# Designing a nanobody against peptide-methionine (R)-S-oxide reductase

The site on this alphaproteobacterial peptide-methionine (R)-S-oxide reductase poses a mixed chemical problem. Its strands display valines and a tyrosine, while the surrounding loops and helices offer amides, charges and exposed backbone. A binder has to cover greasy surface without stripping water from polar groups that then find no partner.

Target sequence: MNKNLTPEQKHILHEKGTEPSGSSPLNYEKRKGDYYCVGCGTKLFESNRKYESGTGWPSFFEELPNVFETKIDNSIGSPRTEYHCKKCGGHHGHIFDDGPKPTGKRYCNNGLCLVFVAKK

Starting nanobody (VHH) sequence: QVQLVETGGGLVQAGGSLRLSCAASGNINKFQLMGWYRQAPGKQRELVAAIISGVVEEYADSVQGRFTISRDNAKNAVYLQMNSLTPEDTAVYFCNALGLDKRNPHALKDYWGQGTQVTVSS

Predicted complex (target, then binder):
């Protein structure tokens, strides 16, 4: 368990907060590398699964196998699929069906939940 | 301002060992990532090893089993033990850390050291 979470990271991971749209520098991250859970260090996404969605949150069309659990979230009056880290339970965001091929999925992730490690 | 200071580089014979150290100075903050990159002449910089979220170690395939990353939380420092060195390990080694950006508390900022030269002779 990461002992160095900021109050805002704790709010998102443990209390299902959402960072402001456009706030994460990961919206503009284009280097090859991997994205890890800030809560526990689990590798969650590879950069070749990241894409520009236009939403202002870091977006991926596919996760690494078996890294997340999901549940139905009714907090905005219609159901959304919430996802959270399987290892630590930290909230990451919501999955939508408006993503690109090959999966058709969009993993809309709070950037404060991620640590990017560039290969170069 | 946060500064990263590398020490421990130098010249070593093939098969030898070196230990690199990197310590943060200044206003020491919590880091979400600490690690090492290297750049050999004529090559792109590459990841060597990292401690991610304070708990997970990652290594480049080329150094797995020979290099060990560790950290000292009290000193806010990271170390790279390099064993069984070969001439292919010759490079400038850079300490890297990811921490909170004081100007934007919603964003993490990369910090880089100046680099330390490691030269492995045959």
């Amino acid at each position: 368990m990461n002992k160095n979470l900021t109050p805002e990271q704790k709010h998102i991971l443990h209390e299902k907060g959402t960072e402001p749209s456009g706030s994460s520098p990961l919206n503009y991250e284009k280097r090859k590398g991997d994205y890890y859970c800030v809560g526990c260090g689990t590798k969650l996404f590879e950069s070749n699964r990241k894409y520009e969605s236009g939403t202002g949150w870091p977006s991926f069309f596919e996760e690494l196998p078996n890294v997340f659990e999901t549940k139905i979230d009714n907090s905005i009056g219609s159901p959304r699929t919430e996802y959270h880290c399987k290892k630590c339970g930290g909230h990451h965001g919501h999955i939508f069906d408006d993503g690109p091929k090959p999966t058709g999925k969009r993993y809309c992730n709070n950037g404060l939940c991620l640590v990017f490690v560039a290969k170069k | 301002q946060v500064q990263l200071v590398e020490t421990g580089g130098g010249l070593v014979q093939a098969g030898g060992s070196l230990r690199l150290s990197c310590a943060a100075s200044g206003n020491i903050n919590k880091f979400q990532l600490m690690g090492w990159y290297r750049q050999a002449p004529g090559k792109q910089r590459e990841l060597v090893a990292a401690i991610i979220s304070g708990v997970v170690e990652e290594y480049a395939d080329s150094v797995q089993g020979r290099f060990t990353i560790s950290r000292d939380n009290a000193k806010n420092a990271v170390y790279l033990q390099m064993n069984s060195l070969t001439p292919e390990d010759t490079a400038v080694y850079f300490c890297n850390a990811l921490g909170l950006d004081k100007r934007n508390p919603h964003a993490l900022k990369d910090y880089w050291g100046q680099g330390t030269q490691v030269t492995v002779s045959s």

All structures and binding outcomes here are computed rather than measured. Residues are numbered sequentially along each chain, without an antibody numbering scheme. Each variant is made from the running best, initially the starting nanobody.

## 1. K30S and H106Y

Binder Lys30, in CDR1, rests against target Asn4, while His106, in CDR3, only grazes target Leu112. Do K30S and H106Y bring about stronger predicted binding than that of the starting design?

Result: Yes, stronger binding is predicted, and this becomes the running best. Ser30 has no stable contact, but Tyr106 lies against target Glu19, Pro20, Ser23 and Leu112, and binder Pro105 meets target Glu8. The larger ring probably covers this patch better, although neither substitution is tested alone.

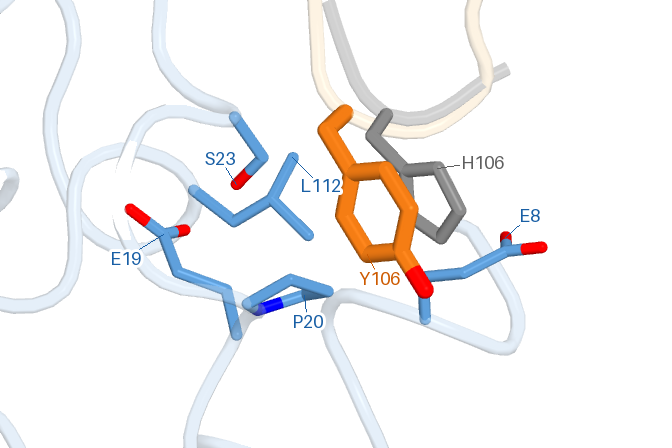
H106Y, with the old side chain gray, the new one orange, and target Glu8, Glu19, Pro20, Ser23 and Leu112 blue. Dashes in these pictures mark polar contacts in a single prediction; only those that persist from model to model count as bonds in the text.

## 2. S53N and Y106G

Binder Ser53, in CDR2, touches target Asn2 and Val38 and hydrogen-bonds to the backbone of Cys37 and Val38. Tyr106 covers the patch around target Pro20. Would S53N and Y106G leave the modelled nanobody binding any differently?

Result: Yes, far more weakly by prediction, so both are dropped. No reliable bound arrangement emerges. Glycine removes the ring and may loosen CDR3, while asparagine may fit serine's hydrogen bonds poorly.

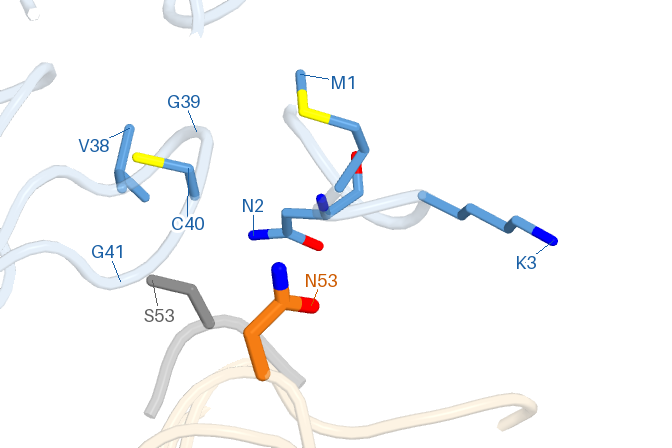
S53N beside target Asn2, Val38, Cys40 and Gly41.

## 3. N29F, Q32K and L33I

In CDR1, the Asn29 backbone hydrogen-bonds to target Asn4, and Leu33 touches target Val117. Gln32 hydrogen-bonds to target Asn2, Gln9 and the Asn4 backbone, and touches Val38. What do N29F, Q32K and L33I do to predicted affinity?

Result: They lower it sharply in the model, and the running best stands. The nanobody cannot be placed with confidence. Lysine, unlike glutamine, cannot accept hydrogen bonds through its side chain, which is one plausible cause among three substitutions.

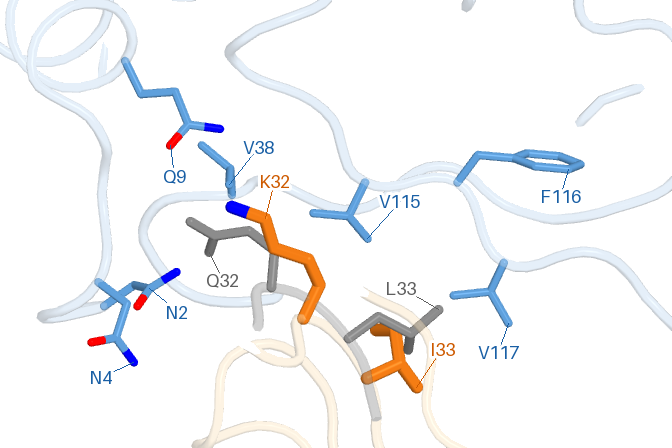
Q32K and L33I beside target Asn2, Asn4, Gln9 and Val117.

## 4. N29K, L98I and Y106Q

Binder Asn29 bonds through its backbone to target Asn4, Leu98 in CDR3 skims target Val115 and Phe116, and Tyr106 covers the target's Pro20 patch. Is the N29K, L98I and Y106Q variant predicted to bind more tightly than the running best?

Result: No; predicted binding is weaker, and the variant is set aside. Lys29 keeps the backbone bond, and Ile98 makes little contact. Gln106 hydrogen-bonds to target Ser23 and touches Leu112 but leaves Glu19 and Pro20, while binder Gln32 loses its bonds to target Asn2 and Asn4. Those losses may outweigh the new bond.

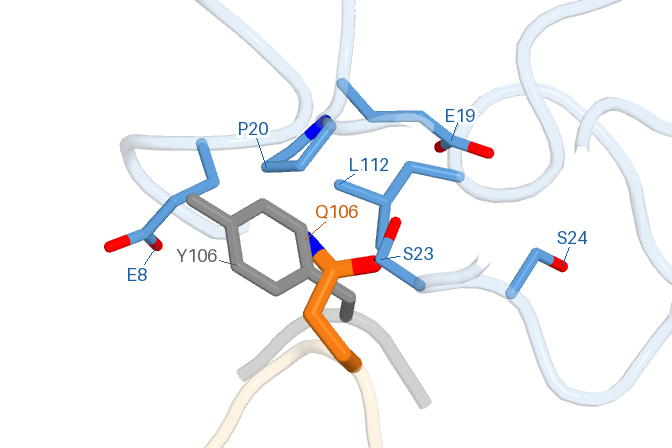
Y106Q beside target Glu19, Pro20, Ser23 and Leu112.

## 5. E58I and P105V

Binder Glu58, in CDR2, leans on target Tyr36, and Pro105, in CDR3, on target Glu8. Do E58I and P105V bring about stronger computed binding?

Result: No, computed binding weakens, and neither is kept. Ile58 still meets Tyr36, but Val105 has no lasting contact. The nanobody shifts, and its Gln32 loses its hydrogen bonds to the target. New bonds from binder Ser53 to target Asn2 and Asn4 apparently fail to compensate.

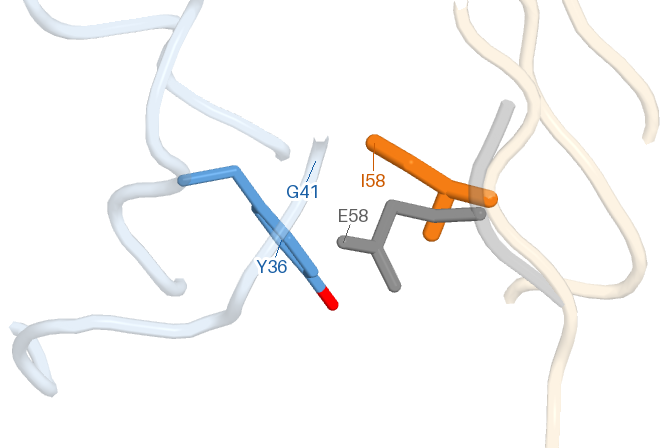
E58I beside target Tyr36 and Gly41, with the old binder overlaid on the new pose.

## 6. L33A and L100N

Binder Leu33 sits against target Val117, and Leu100, in CDR3, brushes target Thr6. Would L33A and L100N change the predicted binding?

Result: Yes, the variant is predicted to bind more strongly and becomes the running best. Ala33 makes only faint contact, while Asn100 settles against target Thr6 and hydrogen-bonds to Gln9. Binder Glu58 gains a salt bridge to target Lys43, and Leu108 reaches target Val115, though CDR2 loses some packing. An amide may suit this polar edge, or the smaller alanine may let its neighbours resettle.

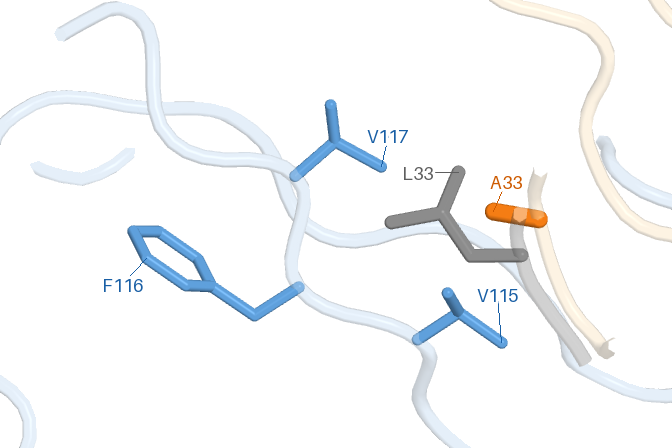
L33A beside target Val115, Phe116 and Val117.

## 7. S53A, V55I and P105I

Binder Ser53 now touches target Asn2 and Cys40 and hydrogen-bonds to the backbone of Cys37, Val38 and Gly41. Nearby Val55 scarcely reaches target Met1 and Cys40, and Pro105 meets target Glu8. What do S53A, V55I and P105I do to modelled affinity?

Result: They raise the modelled affinity, and all are carried forward. Ala53 keeps serine's packing, Ile55 presses on Met1 and Cys40, and Ile105 retains Glu8. Serine's hydrogen bonds vanish, as do those from binder Asn29 and Asn100, suggesting that fuller nonpolar contact more than repays them.

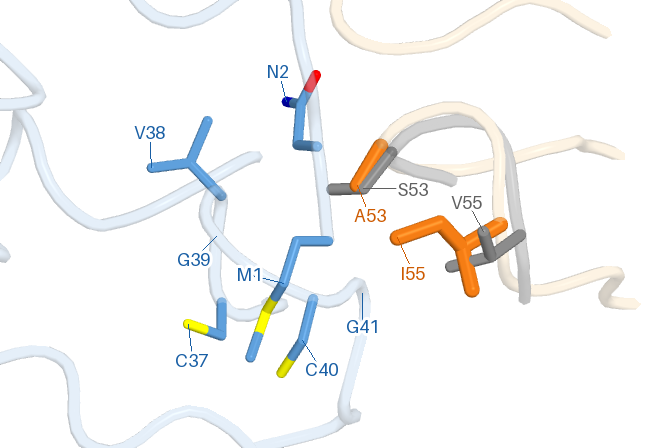
S53A and V55I beside target Met1, Asn2, Val38 and Cys40.

## 8. Q32G and I52G

Binder Gln32 bonds to target Asn2, Asn4 and Gln9, while Ile52, in CDR2, spans target Tyr36 and Val115. Is the Q32G and I52G variant expected to bind more tightly?

Result: No; expected binding is far weaker, and the variant is discarded. No dependable complex is found. Removing both side chains probably costs polar and hydrophobic anchoring together, in unknown shares.

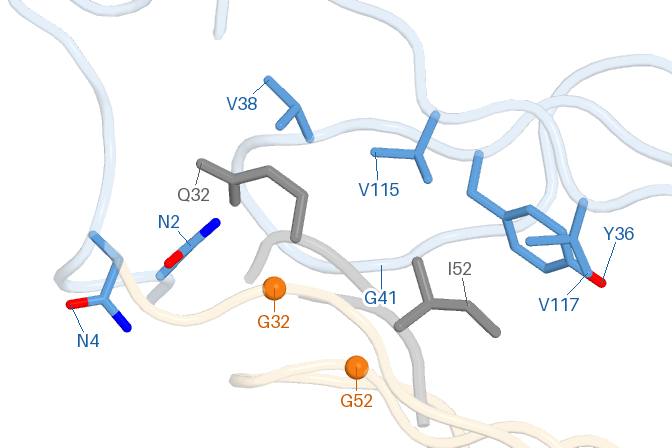
Q32G and I52G overlaid on the earlier pose, near target Asn2, Asn4, Tyr36 and Val115.

## 9. L98I and A107H

In CDR3, Leu98 lightly touches target Val115 and Phe116, and Ala107 rests on target Pro25. Do L98I and A107H bring about stronger predicted binding?

Result: No, predicted binding weakens, and the running best stays. Ile98 contacts target Val115 and Val117, His107 keeps Pro25, and binder Asp110 forms a salt bridge with target Arg31. However, binder Asn100 leaves target Thr6 and binder Leu108 leaves Val115, so the loop may fit less well overall.

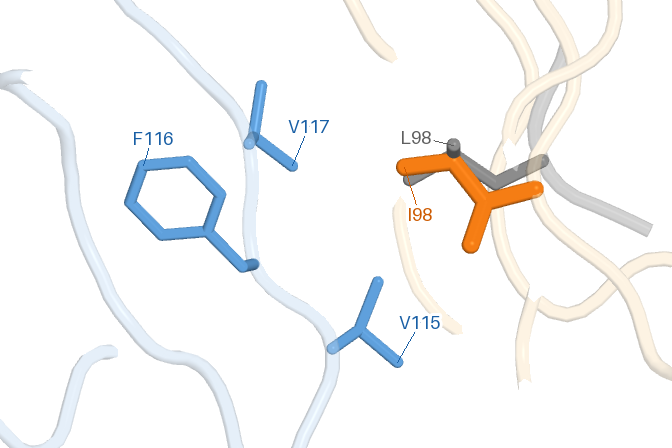
L98I beside target Val115, Phe116 and Val117.

## 10. I52T and L98G

Binder Ile52 lies across target Tyr36 and Val115, and Leu98 grazes target Val115 and Phe116. Would I52T and L98G leave the modelled nanobody binding any differently?

Result: Yes, much more weakly in the model, so neither is retained. Thr52 keeps only Tyr36, Gly98 has no persistent contact, and binder Gln32 loses its bonds to target Asn4 and Gln9. Removing hydrophobic bulk likely unsettles the centre of the interface.

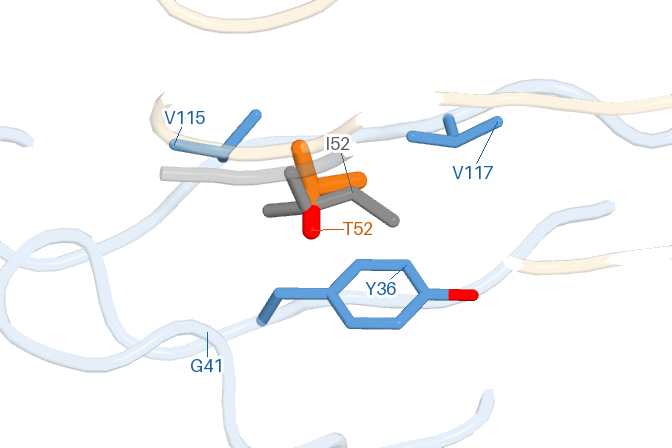
I52T beside target Tyr36, Gly41, Val115 and Val117.

## 11. I52R and E58H

Binder Ile52 and Glu58 both touch target Tyr36. Ile52 also meets target Val115, and Glu58 pairs with target Lys43. What do I52R and E58H do to computed affinity?

Result: Computed affinity falls steeply, and both are rejected. The bound position is uncertain. Arginine would plausibly force a charge onto greasy surface, and histidine lacks the negative charge that complements Lys43.

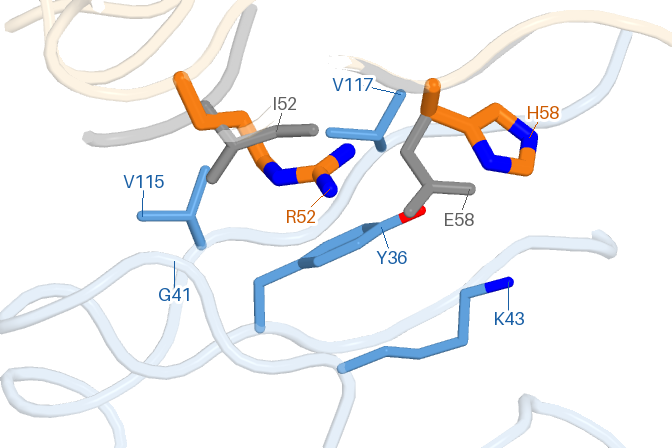
I52R and E58H overlaid on the earlier pose, near target Tyr36, Lys43 and Val115.

## 12. I52F and D110Q

Binder Ile52 contacts target Tyr36 and Val115, while Asp110, in CDR3, hardly reaches target Arg31. Is the I52F and D110Q variant predicted to bind more tightly?

Result: No; predicted binding is far weaker, and the running best holds. Phe52 touches target Tyr36, Gly41 and Val117 but misses Val115, and binder Gln32 leaves target Val38. Gln110 stays marginal. The ring's shape may be unsuitable, though the lost charge could also matter.

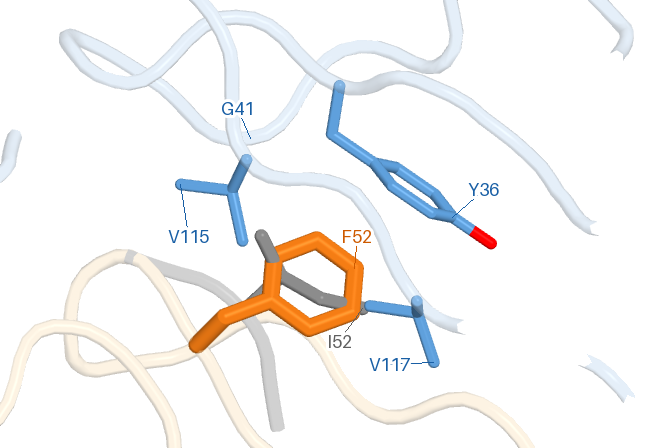
I52F beside target Tyr36, Gly41, Val115 and Val117.

## 13. A53I and I55L

Binder Ala53 touches target Asn2 and Cys40, and Ile55 touches target Met1 and Cys40. Do A53I and I55L bring about stronger modelled binding?

Result: No; modelled binding roughly matches the running best, which is retained. Ile53 adds target Val38 and Gly41, while Leu55 gives up Cys40. The gain and loss may cancel.

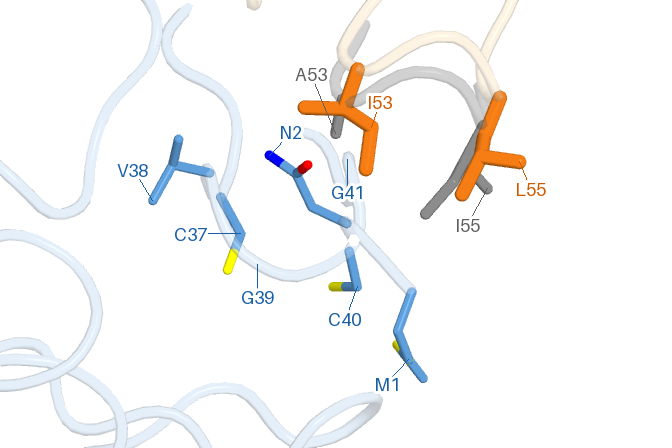
A53I and I55L beside target Met1, Asn2, Val38, Cys40 and Gly41.

## 14. A33W and I52L

Binder Ala33 just brushes target Val115, which Ile52 contacts along with target Tyr36. Would A33W and I52L alter the predicted binding?

Result: Yes, it is predicted to be far weaker, and neither is adopted. Trp33 covers target Val115 and Val117, Leu52 keeps only Tyr36, and framework Leu47 loses its packing against target Lys119. Tryptophan may crowd the site, or leucine's different branching may fit poorly.

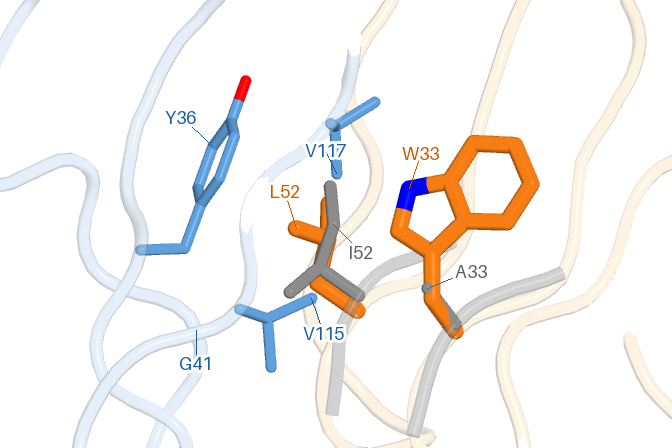
I52L and A33W beside target Tyr36, Val115 and Val117.

## 15. Q32L and I105P

Binder Gln32 hydrogen-bonds to target Asn2, Asn4 and Gln9 and touches Val38, while Ile105 meets target Glu8. What do Q32L and I105P do to expected affinity?

Result: They lower the expected affinity, and both are dropped. Leu32 rests on target Val38 and Val115, and Pro105 keeps Glu8. Binder Asn29 and Asn100 regain hydrogen bonds, but these may not replace glutamine's. The proline may also contribute.

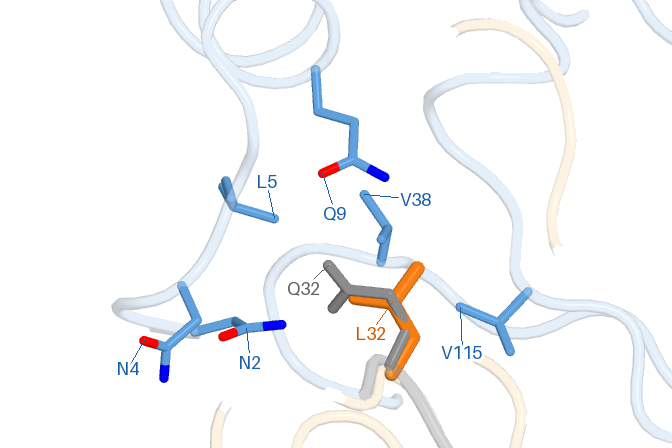
Q32L beside target Asn2, Asn4, Gln9, Val38 and Val115.

## What this target wants from a binder

The overall best is variant 7, predicted to bind far better than the start, with a confidently modelled interface. It carries K30S, L33A, S53A, V55I, L100N, P105I and H106Y.

Final sequence: QVQLVETGGGLVQAGGSLRLSCAASGNINSFQAMGWYRQAPGKQRELVAAIIAGIVEEYADSVQGRFTISRDNAKNAVYLQMNSLTPEDTAVYFCNALGNDKRNIYALKDYWGQGTQVTVSS

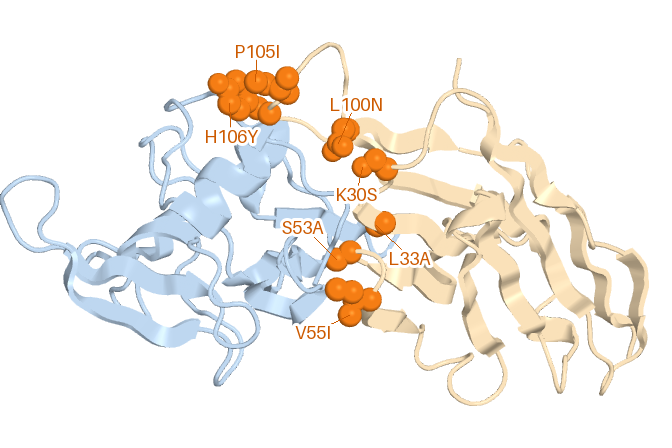
The final complex, with the target pale blue, the binder pale orange and side chains that differ from the start as orange spheres.

The predictions favor a compact hydrophobic centre with polar partners beside it: binder Ile52 on target Tyr36 and Val115, the Gln32 amide among target Asn2, Asn4 and Gln9, and acidic Glu58 near target Lys43. Framework Tyr37 and Leu47, never varied, hold the target's C-terminal stretch.

Around this centre, they favor aromatic Tyr106 on the target's Pro20 patch, nonpolar binder residues at 53 and 55, a small one at 33 and an amide at 100. Since substitutions always come in groups, each preference is an inference.

The predictions argue against replacing binder Ile52, Gln32, Glu58 or Tyr106, since every variant that does so fares worse, and far worse whenever Ile52 is involved. They also warn against trusting a new contact or salt bridge without checking what is lost elsewhere.